The target was a bacterial DUF3846 domain-containing protein.

Target sequence: MPSGQTKILRTDGTEEIINRKVPWTELETILNCDCFDTVNLHDGHVMLVDDNGIADAKQINHKATDLYHGVCRPGTTFPIVGDVAIVWDEDFA

Starting nanobody, numbered sequentially along the chain: EVQLVESGGGLVQPGGSLRLSCAASGSISSFKVMAWYRQAPGKGRELVAGIFSSGITFYADSVKGRFTISRDNAKNTLYLQMNSLRPEDTAVYYCAFIYRGYGSEDEIEYWGQGTLVTVSS

Predicted structure:
């Protein structure tokens, strides 16, 4: 993903590219959450995940789960829930 | 500190069933994720099944349709019902609990000591 872009992966399998850096507070609205947790994707990107998604009973995000499993030891990870954003680590800091 | 004690392991023939229990020394209602892992000899530990605090369950592909995870918050106990057991299910089974994080094995805060399940004809 090019620098300065934000990707949204939704639980229904749809993806959206936003051709700009998205401010943190706007990401909260897009992802319908109050707080993020971060998952390092090890290619300069991070995945932003709703910190309360499990407690709020959000659905499993299969595409996000596959991305997470791709950077973890096979068979060791829990599913990701909720819509997620993928951003450059540098853009998030 | 919460202590986790697994029980219910044993020797069983292929096609048989076992029910594992994981008793916690404290309340389990605050844990974000509760899961069963297993480790076969010479292999890495792998996720078998989990349950989120929301009640949503998830399973490794190798056990879907055969294993059922459940919990009893009043008894502070996590269960794994294992049906249609196969020799490849032979492993030490561990329960694992975390309060926070989007969970990998590295984020597990509490592990039990394990219970051995042997499936042999």
């Amino acid at each position: 993903m090019p620098s300065g872009q934000t990707k949204i992966l939704r639980t229904d399998g749809t993806e959206e590219i936003i051709n700009r850096k998205v401010p943190w507070t706007e990401l909260e609205t897009i992802l319908n959450c109050d707080c993020f947790d971060t998952v390092n994707l090890h290619d300069g990107h991070v995945m932003l995940v709703d910190d309360n998604g499990i407690a709020d009973a959000k659905q499993i995000n299969h595409k996000a789960t596959d991305l997470y499993h791709g950077v973890c030891r096979p068979g060791t990870t829990f599913p990701i829930v909720g819509d997620v954003a993928i951003v450059w680590d540098e853009d998030f800091a | 500190e919460v202590q986790l004690v697994e029980s219910g392991g044993g020797l069983v023939q292929p096609g048989g069933s076992l029910r594992l229990s994981c008793a916690a020394s404290g309340s389990i209602s605050s844990f974000k994720v509760m899961a069963w892992y297993r480790q076969a000899p010479g292999k890495g530990r792998e996720l078998v099944a989990g349950i989120f605090s929301s009640g949503i369950t998830f399973y490794a592909d190798s056990v879907k349709g055969r294993f059922t995870i459940s919990r009893d918050n009043a008894k502070n106990t996590l269960y794994l019902q294992m049906n249609s057991l196969r020799p490849e299910d032979t492993a030490v089974y561990y329960c694992a609990f975390i309060y926070r994080g989007y969970g990998s094995e590295d984020e597990i805060e509490y592990w039990g000591q394990g219970t051995l399940v042997t499936v042999s004809s």

Every structure and binding outcome described here was predicted computationally rather than measured.

## Design 1

The nanobody substitutions Ser53 to Gly, Tyr102 to Lys, Glu105 to Tyr and Ile108 to Phe weakened predicted binding. No reliable complex emerged. Tyr102 had lain against target Val49, Ile54, Ile80 and Val81, and Glu105 had formed a salt bridge with target Arg73, so either replacement may have mattered. The starting nanobody remained the parent sequence.

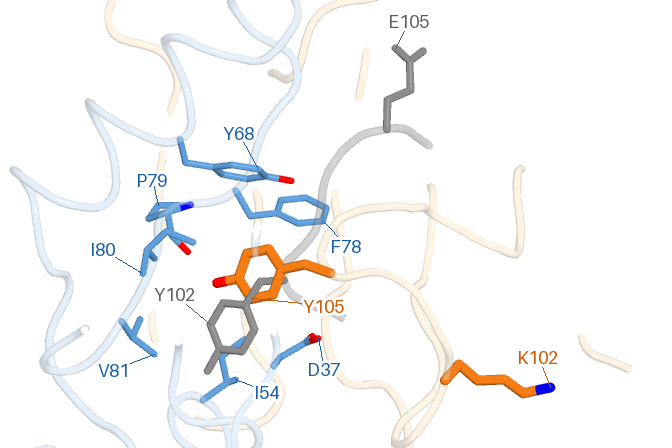
Glu105 to Tyr and Tyr102 to Lys, overlaid on the parent pose near target Ile54, Phe78 and Ile80, with old side chains gray, new ones orange and target residues blue. Here and below, any dashes link polar atoms that lie close in one sampled model; the text counts only contacts that most of the models share.

## Design 2

Ser54 to Thr with Tyr102 to Arg gave a predicted loss, and the binding mode was uncertain. Ser54 had contacted target Ala57. Arginine may have been a poor replacement for tyrosine on a largely nonpolar patch, although its effect was not isolated.

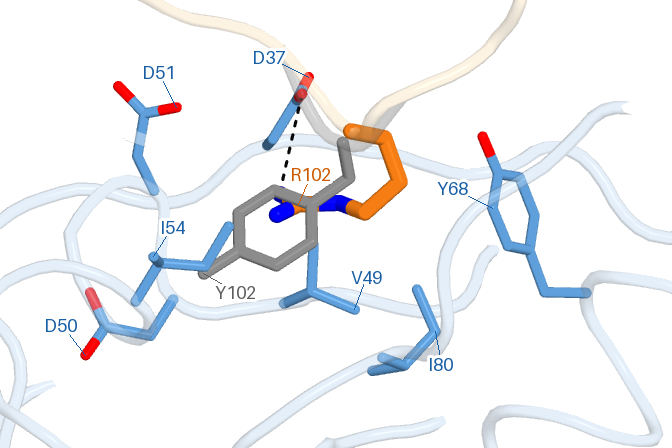
Tyr102 to Arg, with target Val49, Ile54 and Ile80.

## Design 3

With Ile56 to Leu and Gly103 to Trp, predicted binding was stronger. Residue 56, in CDR2, moved from target Ala57 to the larger Ile60. In CDR3, the backbone of residue 103 exchanged a hydrogen bond with target Phe78 for one with Tyr68, and neighboring Tyr102 gained contact with that phenylalanine. The contacts did not reveal which substitution helped, and both entered the parent sequence.

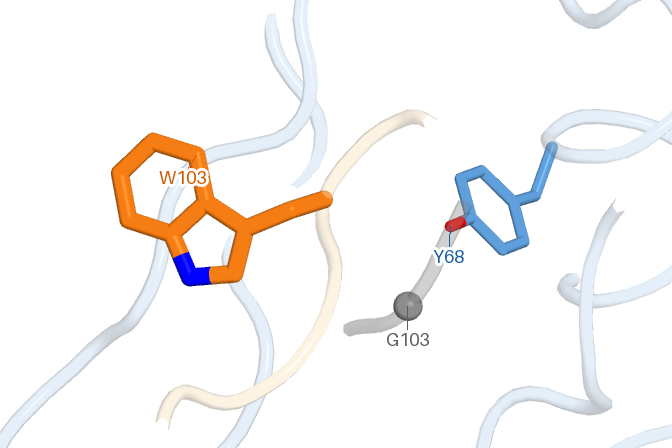
Gly103 to Trp beside target Tyr68, with the old binder overlaid on the new pose.

## Design 4

Ile98 to Val, Tyr99 to Arg, Gly101 to Leu and Tyr102 to Lys together produced a predicted gain. The pose shifted. Leu101 packed against target Ile54 and Phe78, which glycine could scarcely offer, while Lys102 left the nonpolar patch for a salt bridge with target Asp51. Trp103 now occupied that patch. Residue 98 stayed on target Phe78, and residue 99 still had no consistent contact.

Lysine had also appeared in Design 1; here it may have been tolerated because tryptophan could take over the tyrosine's role. All four substitutions were carried forward.

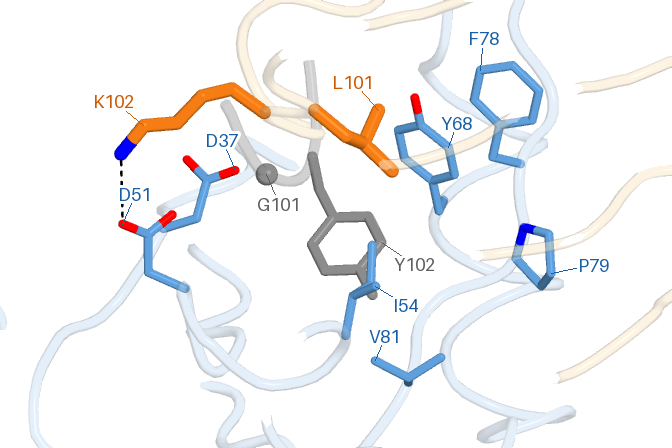
Tyr102 to Lys and Gly101 to Leu, with target Asp51, Ile54 and Phe78.

## Design 5

A large predicted loss followed Ala35 to Tyr, Lys102 to Tyr, Trp103 to Val and Glu107 to Ser. The complex could not be modelled with confidence. The substitutions removed the side chains paired with target Asp51 and Arg73, shrank the residue on the nonpolar patch and added bulk near target Phe78. Their effects could not be separated.

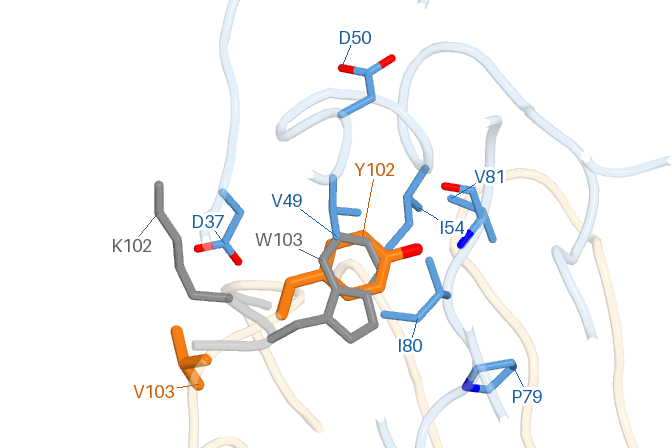
Lys102 to Tyr and Trp103 to Val, overlaid on the parent pose near target Asp37, Val49 and Ile80.

## Design 6

Phe58 to Met alone made predicted binding much weaker. This CDR2 phenylalanine had rested on target Phe78 and Pro79, whereas methionine retained only the proline. Nanobody Val98 also lost contact with target Phe78. A flat aromatic ring probably covered these two target rings better than a flexible chain did.

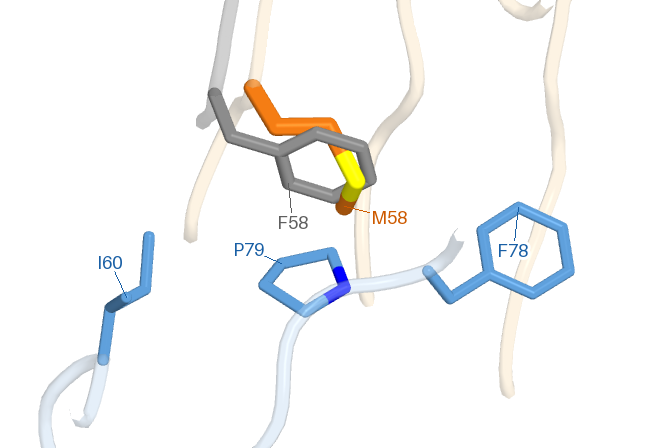
Phe58 to Met, with target Ile60, Phe78 and Pro79.

## Design 7

Combining Leu101 to Met, Trp103 to Val, Ser104 to Arg and Asp106 to Asn weakened predicted binding. Methionine preserved the leucine's contacts, but valine no longer reached target Val49, Ile54, Ile80 or Val81. Arg104 lacked the serine's hydrogen bonds to target Asp37, and Asn106 lost the aspartate's interactions with target Arg73 and Thr76. Reduced packing and lost polar contacts could both have contributed.

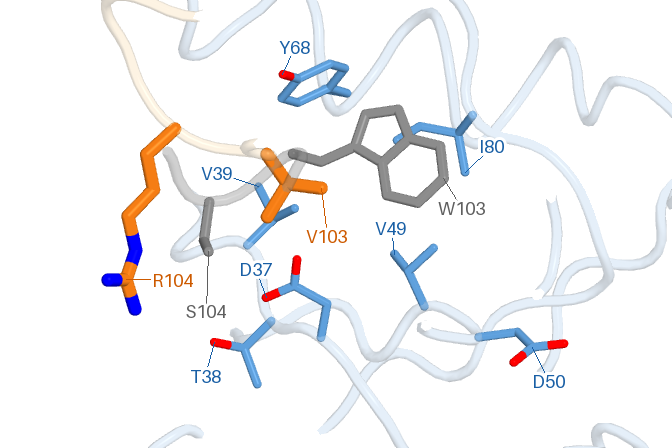
Trp103 to Val and Ser104 to Arg, with target Asp37, Val49 and Tyr68.

## Design 8

Lys32 to His alone strengthened predicted binding. In CDR1, lysine had only grazed target Ile54, whereas the histidine ring packed against it, plausibly a better match for a nonpolar side chain. Elsewhere, nanobody Leu47 and Trp103 gained contact with target Phe78 and Pro79, respectively, and Arg100 formed a hydrogen bond to target Asn52. This design became the parent sequence.

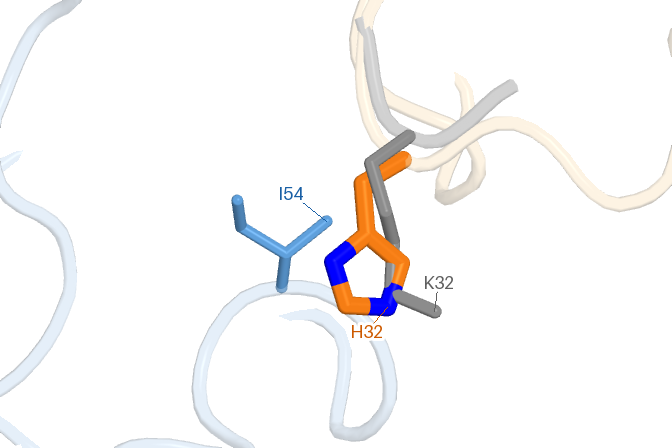
Lys32 to His beside target Ile54.

## Design 9

For Arg100 to Leu with Leu101 to Gly, the predicted loss was large. No dependable pose was obtained. Arg100 had bonded to target Asp51 and Asn52, and Leu101 had contacted target Ile54 and Phe78. Removing a charge pair and a hydrophobic contact together probably deprived CDR3 of much of its support.

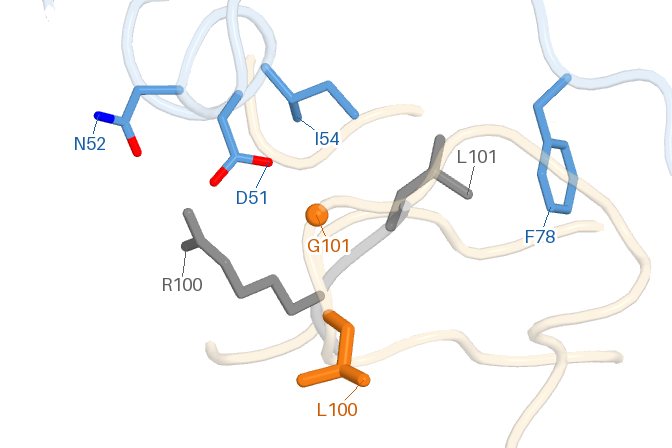
Leu101 to Gly and Arg100 to Leu, overlaid on the parent pose near target Asp51, Asn52, Ile54 and Phe78.

## Design 10

Phe58 to Leu resulted in much weaker predicted binding. Like methionine, leucine touched target Pro79 but missed Phe78, and nanobody Trp103 lost its packing on the proline. Together, the two single substitutions suggested that hydrophobicity was insufficient here without the size and shape of the phenyl ring.

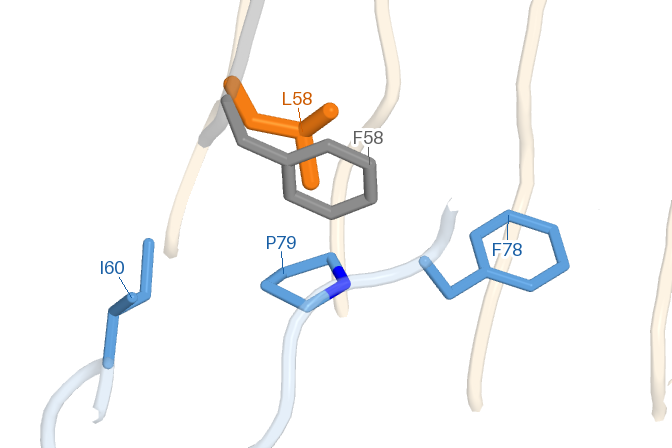
Phe58 to Leu, with target Ile60, Phe78 and Pro79.

## Design 11

Trp103 to Ile brought a predicted loss. Tryptophan had spanned target Val49, Ile54, Tyr68, Pro79, Ile80 and Val81 and donated a hydrogen bond to the proline's backbone. Isoleucine packed only against target Tyr68 and Ile80 and could not supply that bond, so it appeared too small for the site.

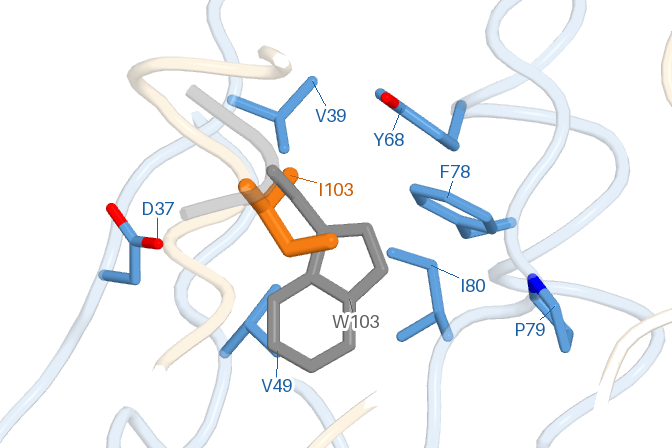
Trp103 to Ile, with target Val49, Tyr68, Pro79 and Ile80.

## Design 12

Predicted binding was weaker after Leu56 to Ile and Trp103 to Ser. Residue 56 kept its contacts with target Gln59 and Ile60. Ser103 added a side-chain hydrogen bond to target Asp37 but gave up all of the tryptophan's packing, which was the likelier cause.

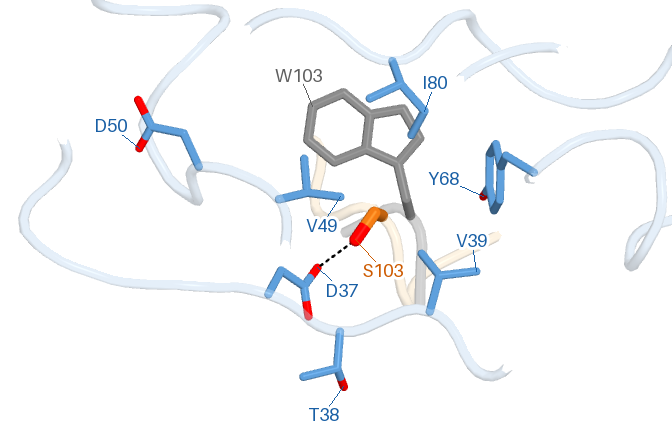
Trp103 to Ser, with target Asp37, Val49, Tyr68 and Ile80.

## Design 13

The CDR2 substitutions Phe52 to Met and Leu56 to Phe yielded a predicted loss. Residue 52 kept target Val81 but exchanged Ile54 for Pro79, while residue 56 kept target Gln59 and lost Ile60. Each thus left a target isoleucine, and either change in fit may have been responsible.

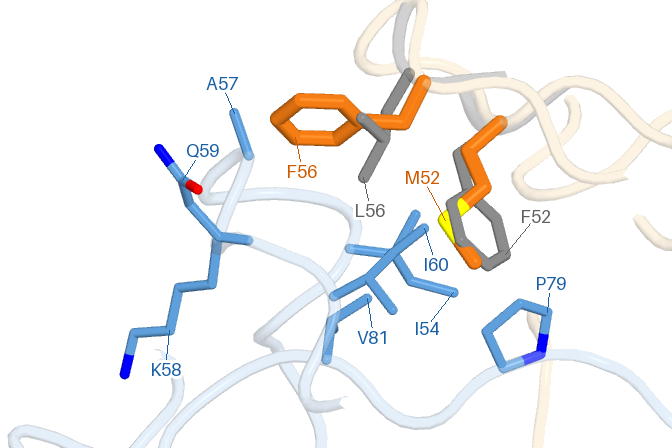
Phe52 to Met and Leu56 to Phe, with target Ile54, Gln59, Ile60 and Val81.

## Design 14

Ser104 to Asn together with Glu107 to Asp weakened predicted binding. Serine had bonded to target Asp37 through both backbone and side chain, and asparagine kept only the side-chain bond. Residue 107 was peripheral in both forms. Because nanobody Asp106 also gained a salt bridge with target Arg73, the contacts gave no clear explanation.

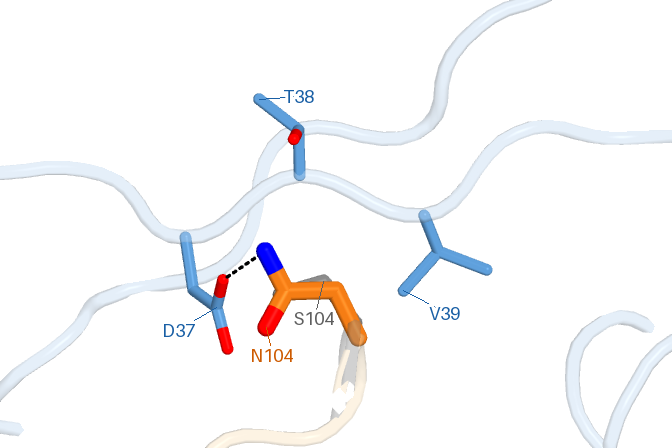
Ser104 to Asn, with target Asp37, Thr38 and Val39.

## Design 15

Ala35 to Phe, Ser53 to His, Phe58 to His and Asp106 to Glu made predicted binding far weaker. The nanobody could not be placed reliably. Ala35 and Phe58 had both packed on target Phe78, so crowding from one side and a more polar ring on the other were possible causes. Asp106 had also engaged target Tyr68 and Arg73, whereas Ser53 had made little contact.

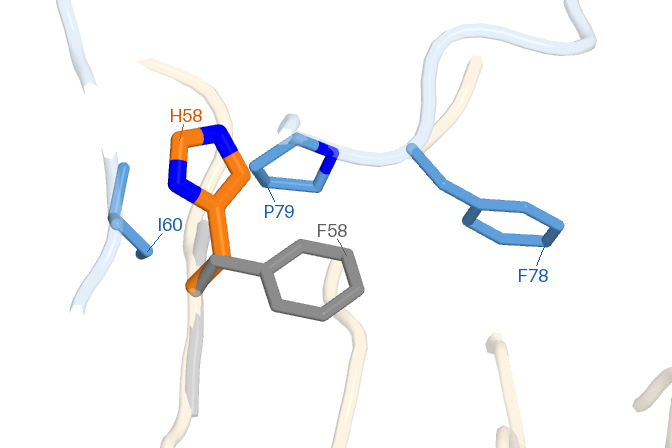
Phe58 to His, overlaid on the parent pose near target Ile60, Phe78 and Pro79.

## Design 16

Ala35 to Met and Ser104 to Thr led to a large predicted loss, leaving the pose unresolved. As in Designs 5 and 15, a bulkier residue 35 may have crowded target Phe78, although this position was never changed alone. Threonine retained a hydroxyl, but its branch could have disturbed the bonds to target Asp37.

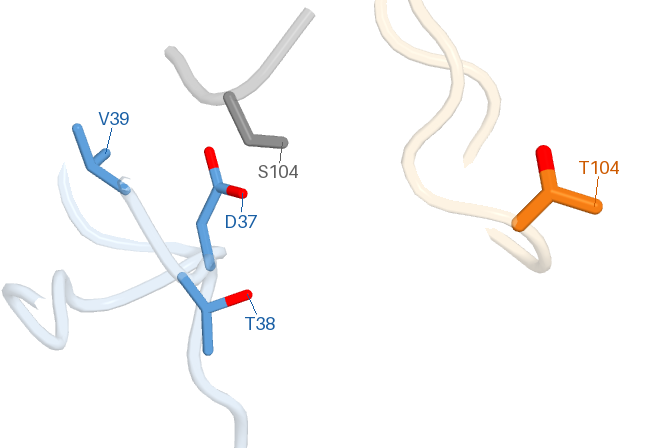
Ser104 to Thr, overlaid on the parent pose near target Asp37, Thr38 and Val39.

## Design 17

With Trp103 to Leu, predicted binding was weaker. Leucine contacted target Asp37, Val39, Val49, Tyr68 and Ile80 but no longer reached Ile54, Pro79 or Val81. Nanobody Ser104 and Asp106 also lost their hydrogen bonds to target Asp37 and Tyr68, respectively. As with the other smaller replacements, incomplete coverage of the patch was the probable cause.

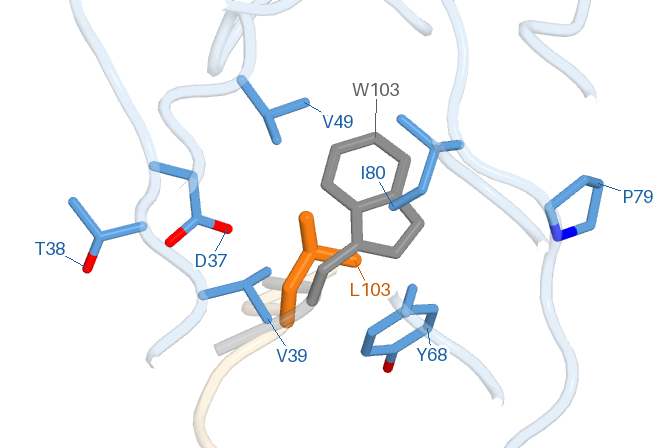
Trp103 to Leu, with target Asp37, Val49, Tyr68 and Ile80.

## Design 18

Leu101 to Ser on its own caused a large predicted loss. The short, polar side chain made only marginal contact with target Ile54 and Phe78, and framework Tyr37 of the nanobody also lost the phenylalanine. Hydrogen bonds gained between the framework and the target backbone apparently did not compensate for the missing nonpolar bulk.

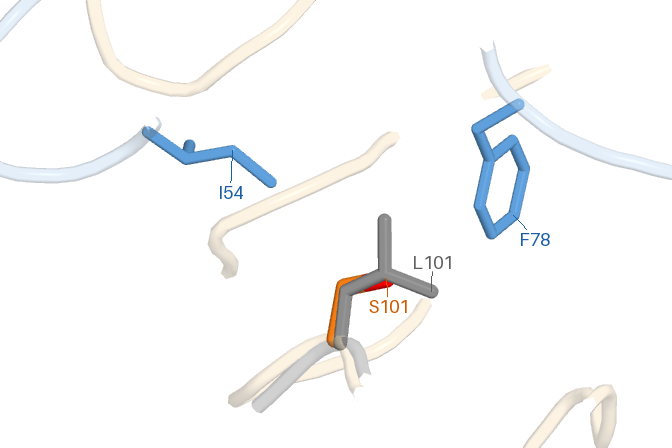
Leu101 to Ser, with target Ile54 and Phe78.

## Final design and target preferences

Design 8 was the best overall, carrying His32, Leu56, Val98, Arg99, Leu101, Lys102 and Trp103. Its predicted binding was much stronger than that of the starting nanobody, although confidence in the modelled interface was moderate.

Final sequence: EVQLVESGGGLVQPGGSLRLSCAASGSISSFHVMAWYRQAPGKGRELVAGIFSSGLTFYADSVKGRFTISRDNAKNTLYLQMNSLRPEDTAVYYCAFVRRLKWSEDEIEYWGQGTLVTVSS

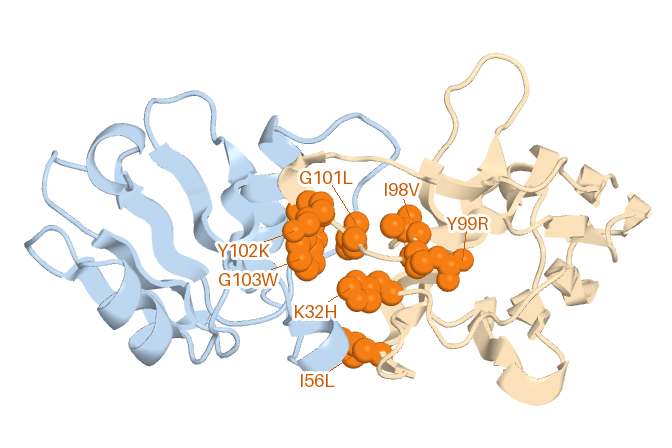
The final complex, with the target pale blue, the nanobody pale orange and side chains differing from the start as orange spheres.

The predictions favored hydrophobic coverage of target Phe78, Ile54 and the patch around Val49, Tyr68, Ile80 and Val81. Single substitutions gave the clearest evidence, supporting phenylalanine at nanobody position 58, a sizable nonpolar residue such as leucine at 101, tryptophan at 103 and histidine over lysine at 32. Combined substitutions and modelled contacts gave more tentative support to nanobody Phe52 and Leu56 against the target isoleucines, Arg100 and Lys102 beside target Asp51, Ser104 at target Asp37, and Asp106 near target Tyr68 and Arg73. The predictions disfavored nonaromatic replacements at nanobody position 58, small or polar residues at 101, smaller side chains at 103 and, less certainly, added bulk at 35.